Target, the flagellar assembly factor FliW from Bacillota: MKINTKYLGEVEIEKEKIINFKKGLLGFETLKEYVILNIPNNEAFQCLQSIKDPKVVFIITNPFLFFKDYDIKIDDEELKKIKITNNKELLLYSIVTIPKDIKKMTANLLAPIVINIDKRIAKQIVLENTNYKTKHFIYNETKEVNKNVSTK

Starting design, a 91-residue minibinder: MSEIRIVKNDERYEEMLINSLVYLFMFILMLLVEEYRESGDEEVRKEIEEVVEDLNEFEGVDVEIEEDEVTLYYNGKKVMRENLRYKKKRR

Predicted complex (target, then binder):
């Protein structure tokens, strides 16, 4: 099927690739169908594109790539709501916010997106009992991982 | 995290992350250039200049704006060339 997207123009997608967010995303609760689209030449970042509203798109990443100590515990009741029975079914992303000063880009580690890859149903889960925040710098964290620099 | 393939801290992992950031910022730059060509909005032109400045902070990246043309080299290879005054010939 063909859809309009904010960043990639008109794109043909397989209907089987559509992901159902039962309660939508925070702030976008009425938009429930999304597709993940690749960004050219980009292994770490992708687009989560609304099917119904071409203007609604989120940049997403695998947070474990940038935050090696990211440690999450998701309540079994939350996992049951998206029918996850084992870790092989689970896919996790963080929403990335890119402000005008793009080096201040952040990942939302407090409210990750959790996807049942087999059933293609998903939800955004707000983690409990954690010090994670909605804005964790990605650019500086990448520099920290690379560091041969003792100045930090 | 059954889907997550844990990537260890080695040099290839770090290179992949850096490449991903460079190409993400280049993707944003391309979107801004397209917007400017269509709108002529000077605030968008200012955003382009800021992204160019940020991109130039990456090792191996060289971005230039000359005579309303932006050119990006990454590790010595030209990977982007766009005209800021490009006139769309089709609607």

The site consists mostly of FliW loops, along with helical Leu65 and Phe66 and the strand residue Ile59. The binder's first helix lies across it, while its second faces the target loop around Ile102. All structures and outcomes are computed, and none is confirmed by experiment.

## Variant 1

The complex with the binder bearing Leu21Ile and Tyr23Ser is likely looser than with the starting design. Both replacements lie in the first helix. Branched Ile21 trades target Met105 for Phe66, and Ser23 exchanges ring packing on target Asn41 for a backbone hydrogen bond. The pose shifts, costing binder Tyr13 its bond to target Leu65.

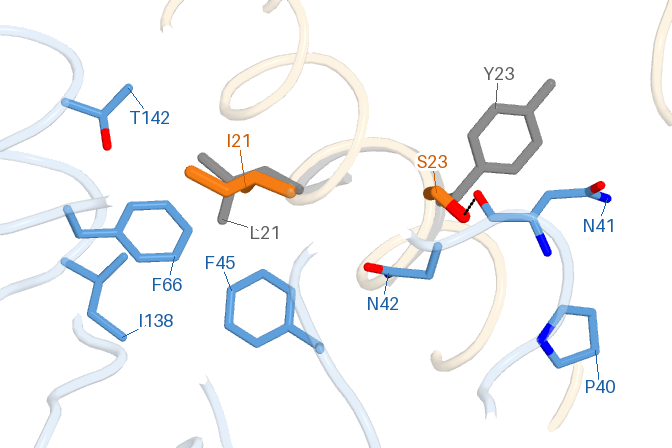
Leu21Ile and Tyr23Ser near target Phe45 and Asn41, with old side chains gray, new ones orange and target residues blue. The close-ups each come from a single predicted structure, whose polar contacts are dashed; some don't hold up in repeat predictions, and the text doesn't count them.

## Variant 2

With Leu21Ile, Leu31Asn and Tyr73Ile, the target is expected to find the binder an essentially unchanged partner. Ile21 keeps target Phe45 and gains Phe66, but leaves Met105 and Thr142. Asn31 packs on target Tyr7 as leucine does, and strand position 73 has no steady contact either way.

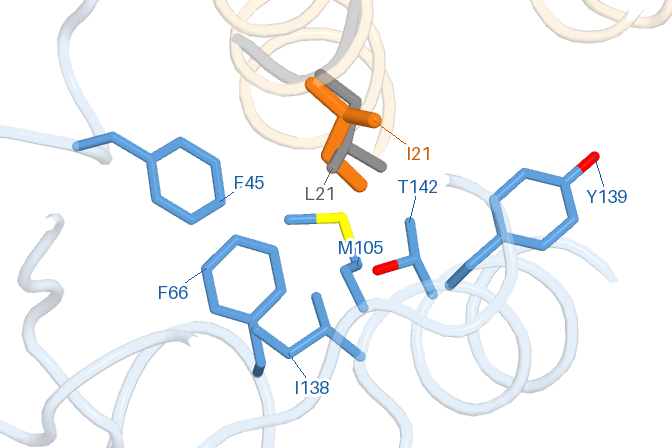
Leu21Ile among target Phe45, Phe66 and Met105.

## Variant 3

For the variant with Met16Leu, Leu21Gln and Phe27Tyr, predicted binding is far weaker than for the working design. No reliable pose emerges, so the new contacts are unknown. Adding polar groups where Leu21 meets target Phe45 and Phe27 meets target Leu8 and Ile39 may spoil hydrophobic packing.

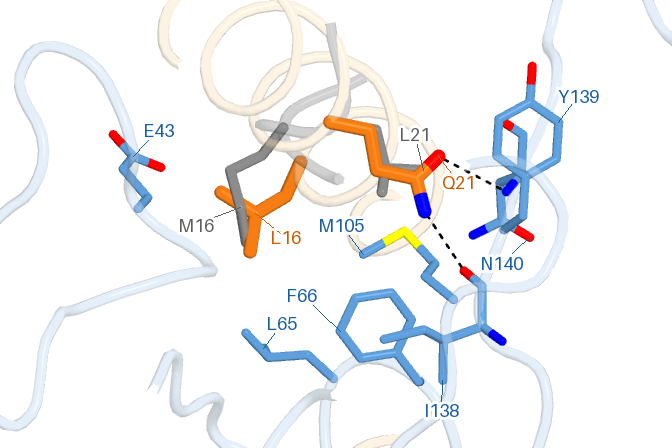
Leu21Gln and Met16Leu with target Met105, Phe66 and Glu43.

## Variant 4

The binder carrying Phe27Ile, Glu50Asp and Phe58Ile greatly underperforms the working design in predicted binding. Ile27 retains target Tyr7 but loses Leu8 and Ile39, Ile58 only grazes target Tyr139, and Asp50 loses a faint contact with target Lys100. The isoleucines probably cannot cover the surfaces that the rings reach.

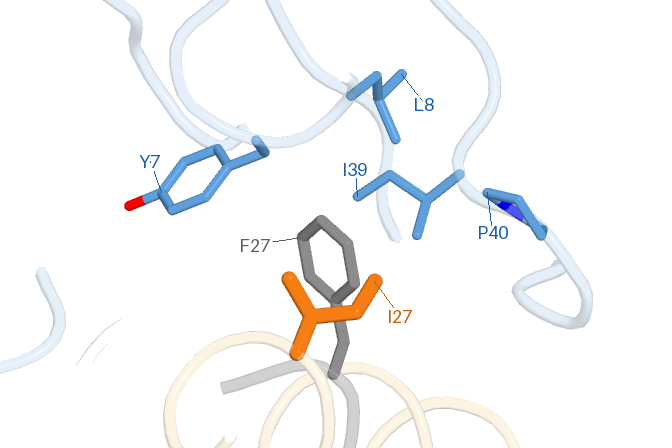
Phe27Ile beside target Tyr7, Leu8 and Ile39.

## Variant 5

Once Glu15Gln, Leu31Asn and Asp54Phe are made, the binder is predicted to grip the target more tightly. In the second helix, Phe54 removes a negative charge near target Asp101 and adds Tyr139 to its contacts with target Ile102 and Lys103. Less repulsion and more packing plausibly explain the gain, though no replacement is isolated. Gln15 makes no steady contact, and Asn31 stays on target Tyr7. All three enter the working design.

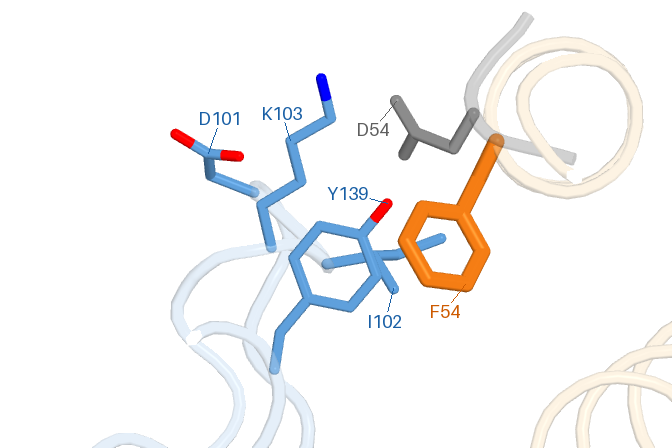
Asp54Phe with target Asp101, Ile102, Lys103 and Tyr139.

## Variant 6

With Glu3Arg, Ile6Arg and Glu57Tyr, the complex is likely looser than with the working design. Near the binder's N-terminus, Arg3 pairs with target Asp71 and Arg6 adds packing on target Phe64. Tyr57 still hydrogen-bonds to target Lys103 but gives up the salt bridge, a loss that may outweigh those gains.

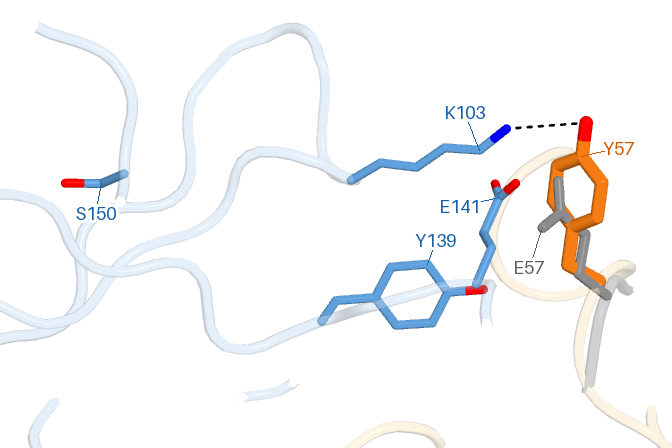
Glu57Tyr beside target Lys103.

## Variant 7

If Ser20Gln and Ile28Val are introduced, the target is expected to find the binder a looser partner. Val28 packs better on target Ile98, but Gln20 loses serine's side-chain bond to target Asn42 and its packing on Phe45. Glutamine may be too long for this loop, and the shifted pose also breaks the salt bridge from binder Glu57.

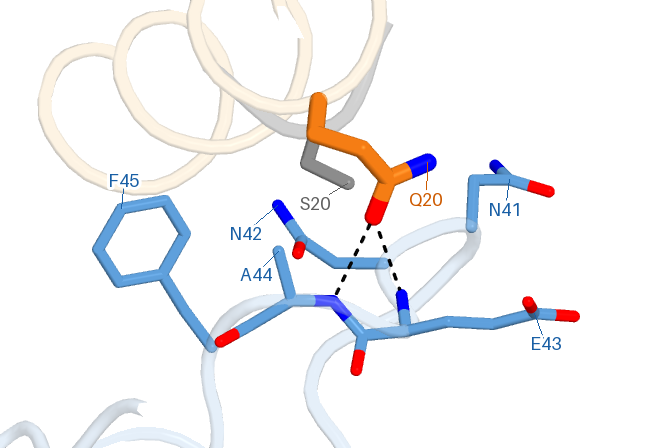
Ser20Gln against the target loop from Asn41 to Phe45.

## Variant 8

The Leu21Ile and Glu59Met variant has predicted binding on par with the working design. Ile21 keeps only target Phe45, while Met59, in a loop, reaches target Tyr139. A salt bridge from binder Glu50 to target Lys100 appears as that from binder Glu57 disappears, so gains and losses may cancel.

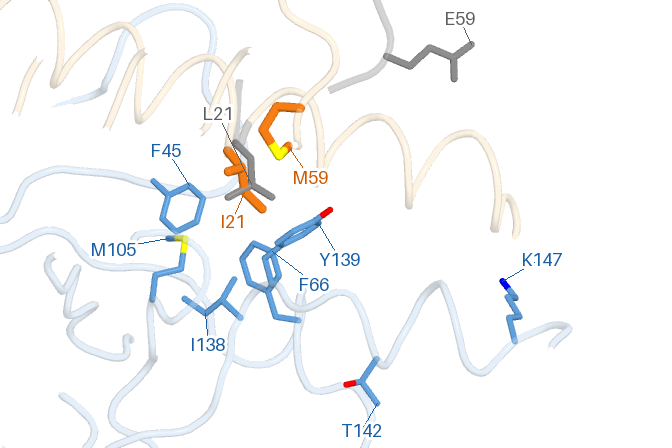
Leu21Ile and Glu59Met with target Phe45, Met105 and Tyr139.

## Variant 9

Carrying Ile18Glu, Phe54Met and Glu59Ser, the binder falls far below the working design in modelled binding. Glu18 gains a salt bridge to target Lys143, and Ser59 makes no steady contact. Met54 holds target Ile102 but loses Lys103 and Tyr139, suggesting that a flexible chain substitutes poorly for a broad ring.

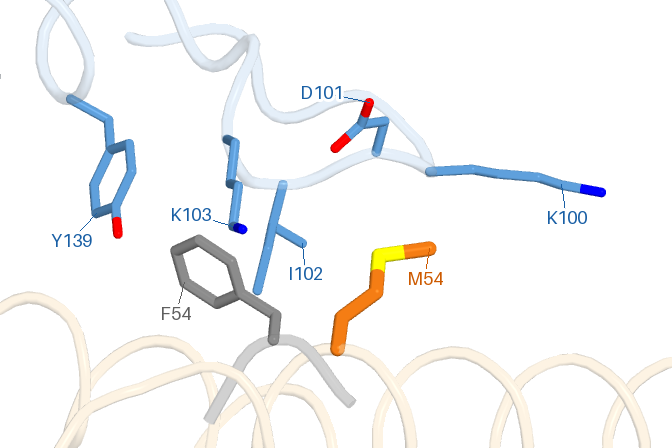
Phe54Met with target Ile102, Lys103 and Tyr139.

## Variant 10

After Tyr23Ser and Tyr73Ile, the binder is predicted to grip about as tightly as the working design. Ser23 hydrogen-bonds to the backbone of target Pro40 and Asn41 and packs on Asn42, apparently making up for the lost ring. Position 73 again has no steady contact.

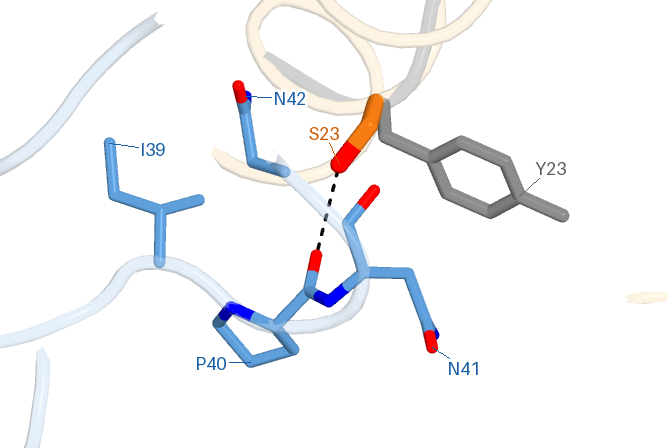
Tyr23Ser beside target Pro40, Asn41 and Asn42.

## Variant 11

The complex formed with Val7Tyr, Tyr13Phe and Tyr73Ile is likely tighter than with the working design. Phe13, in the first helix, gives up a hydrogen bond to the backbone of target Leu65, keeps packing on that residue and adds target Lys68. Binder positions 7 and 73 have no steady contacts. The hydroxyl appears dispensable, but the contacts do not clearly explain the gain. All three replacements are carried forward.

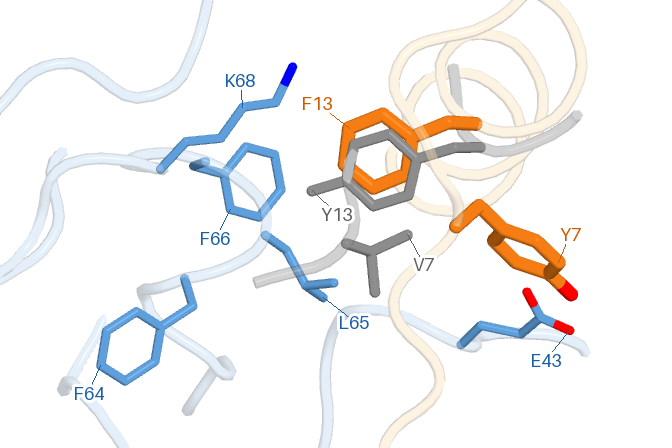
Tyr13Phe and Val7Tyr with target Leu65, Phe66 and Lys68.

## Variant 12

Given Leu24Val and Glu57Leu, the binder is expected to be a much looser partner, and no dependable pose is found. Valine may be too short to reach target Phe45 and Ile59 as Leu24 does, and Leu57 cannot form a salt bridge with target Lys103. Either could contribute.

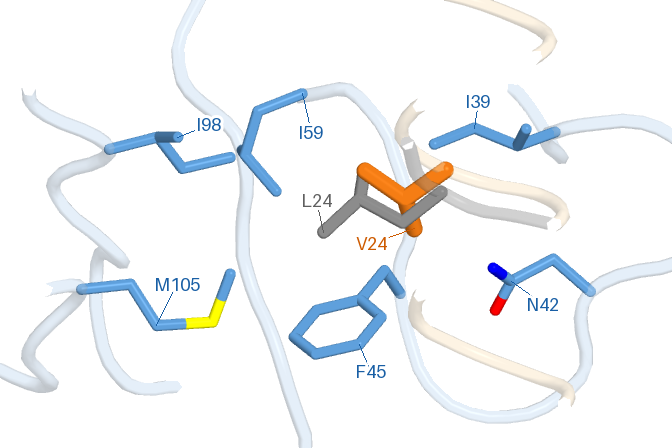
Leu24Val with target Phe45 and Ile59.

## Variant 13

For Phe27Tyr with Phe54Leu, computed binding is far weaker than for the working design. Tyr27 loses target Tyr7 and Cys47, perhaps because its hydroxyl fits this largely nonpolar patch poorly. Leu54, like methionine earlier, retains only target Ile102.

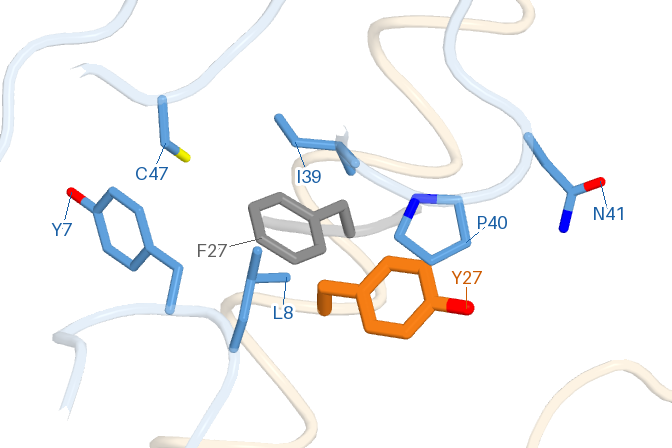
Phe27Tyr among target Tyr7, Leu8, Ile39, Pro40 and Cys47.

## Variant 14

The binder with Gln15Ser, Leu17Ser and Glu50Gln trails the working design by a wide margin in predicted binding. Positions 15 and 50 have little contact before or after. Small, polar Ser17 loses leucine's packing on target Phe66, which may unseat the first helix: binder Ser20 also loses bonds to target Asn42 and Glu43.

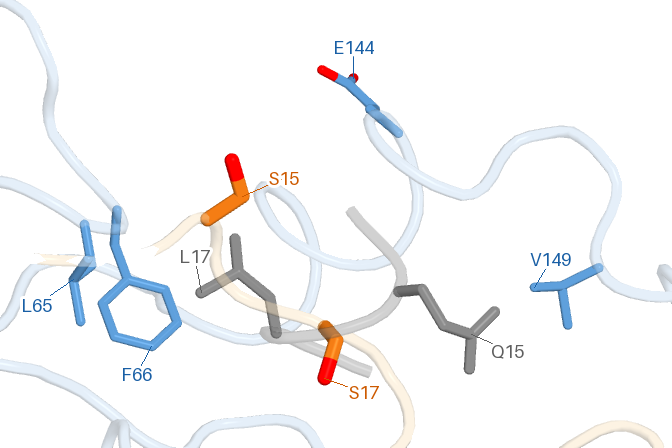
Leu17Ser and Gln15Ser with target Leu65 and Phe66.

## Variant 15

Once Glu50Asn and Phe58His are made, the binder is expected to hold the target more tightly. Asn50 turns a glancing contact into a hydrogen bond with the backbone of target Lys100. His58 packs on and hydrogen-bonds to target Tyr139, where the working design's phenylalanine has no steady contact. These bonds may anchor the shifted pose, in which binder Phe13, Met16 and Leu17 gain packing. Both replacements are kept.

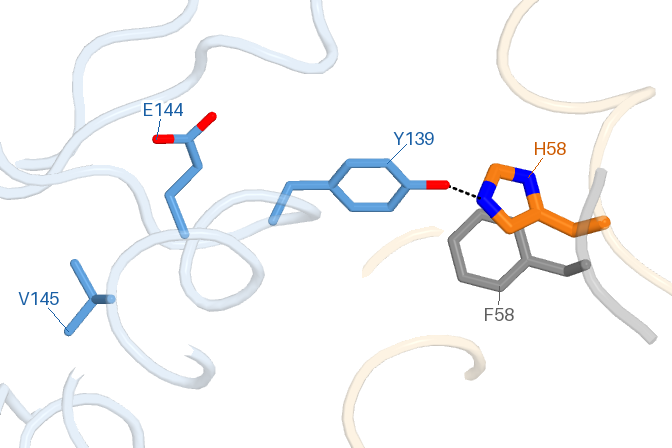
Phe58His beside target Tyr139.

## Variant 16

With Tyr23Ser, Val51Ile and Glu59Met, the complex is likely much looser than with the working design. Ser23 bonds to the target's Pro40–Asn42 loop, Ile51 packs on target Ile102, and Met59 reaches target Tyr139. However, the pose shifts and binder Phe13, Met16 and Leu17 lose their recently gained packing, which may cost more than the new contacts supply.

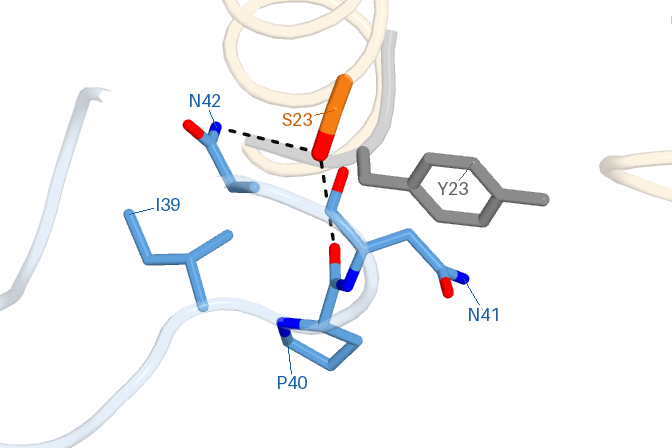
Tyr23Ser with target Pro40, Asn41 and Asn42.

## Variant 17

If Glu38Ile, Glu59Met and Glu67Gly are introduced, the target is predicted to find the binder a looser partner. Positions 38 and 67 make no steady contact. Met59 again reaches target Tyr139, and the same first-helix packing is lost. Although tolerated in variant 8, methionine may compete with the adjacent His58 now present.

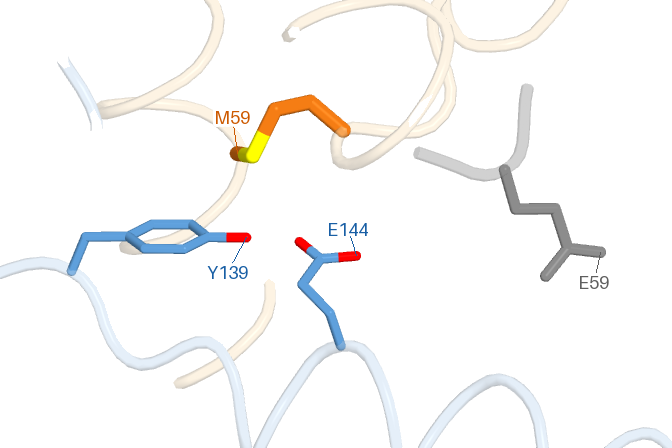
Glu59Met near target Tyr139 and Glu144, with the old binder overlaid on the new pose.

## The final design

Variant 15 is the best overall, with a confidently modelled interface and far stronger predicted binding than the start. It carries Val7Tyr, Tyr13Phe, Glu15Gln, Leu31Asn, Glu50Asn, Asp54Phe, Phe58His and Tyr73Ile.

Final sequence: MSEIRIYKNDERFEQMLINSLVYLFMFILMNLVEEYRESGDEEVRKEIENVVEFLNEHEGVDVEIEEDEVTLIYNGKKVMRENLRYKKKRR

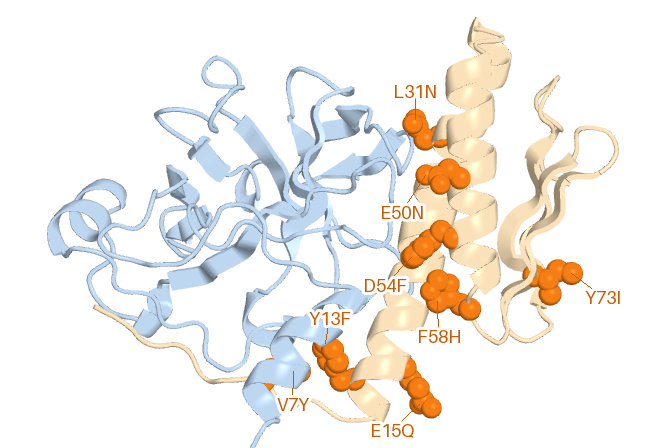
The final complex, with the target pale blue, the binder pale orange and side chains that differ from the start as orange spheres.

## What the predictions favor

Along the first helix, the predictions favor a hydrophobic face: binder Phe13 and Leu17 on target Phe66, binder Leu21 (or sometimes isoleucine) and Leu24 on target Phe45, and binder Phe27 on target Tyr7, Leu8 and Ile39. Within that face, a small Ser20 hydrogen-bonds to the target's Asn42–Ala44 loop.

In the second helix and the following loop, they favor an aromatic Phe54 spanning target Ile102, Lys103 and Tyr139, an acidic Glu57 opposite target Lys103, and hydrogen-bonding Asn50 and His58 for target Lys100 and Tyr139.

Because replacements are tested in groups, individual roles remain inferences. The results argue against shrinking binder positions 17 and 24, enlarging 20, replacing the phenylalanines at 27 and 54, and adding peripheral contacts at the expense of first-helix packing.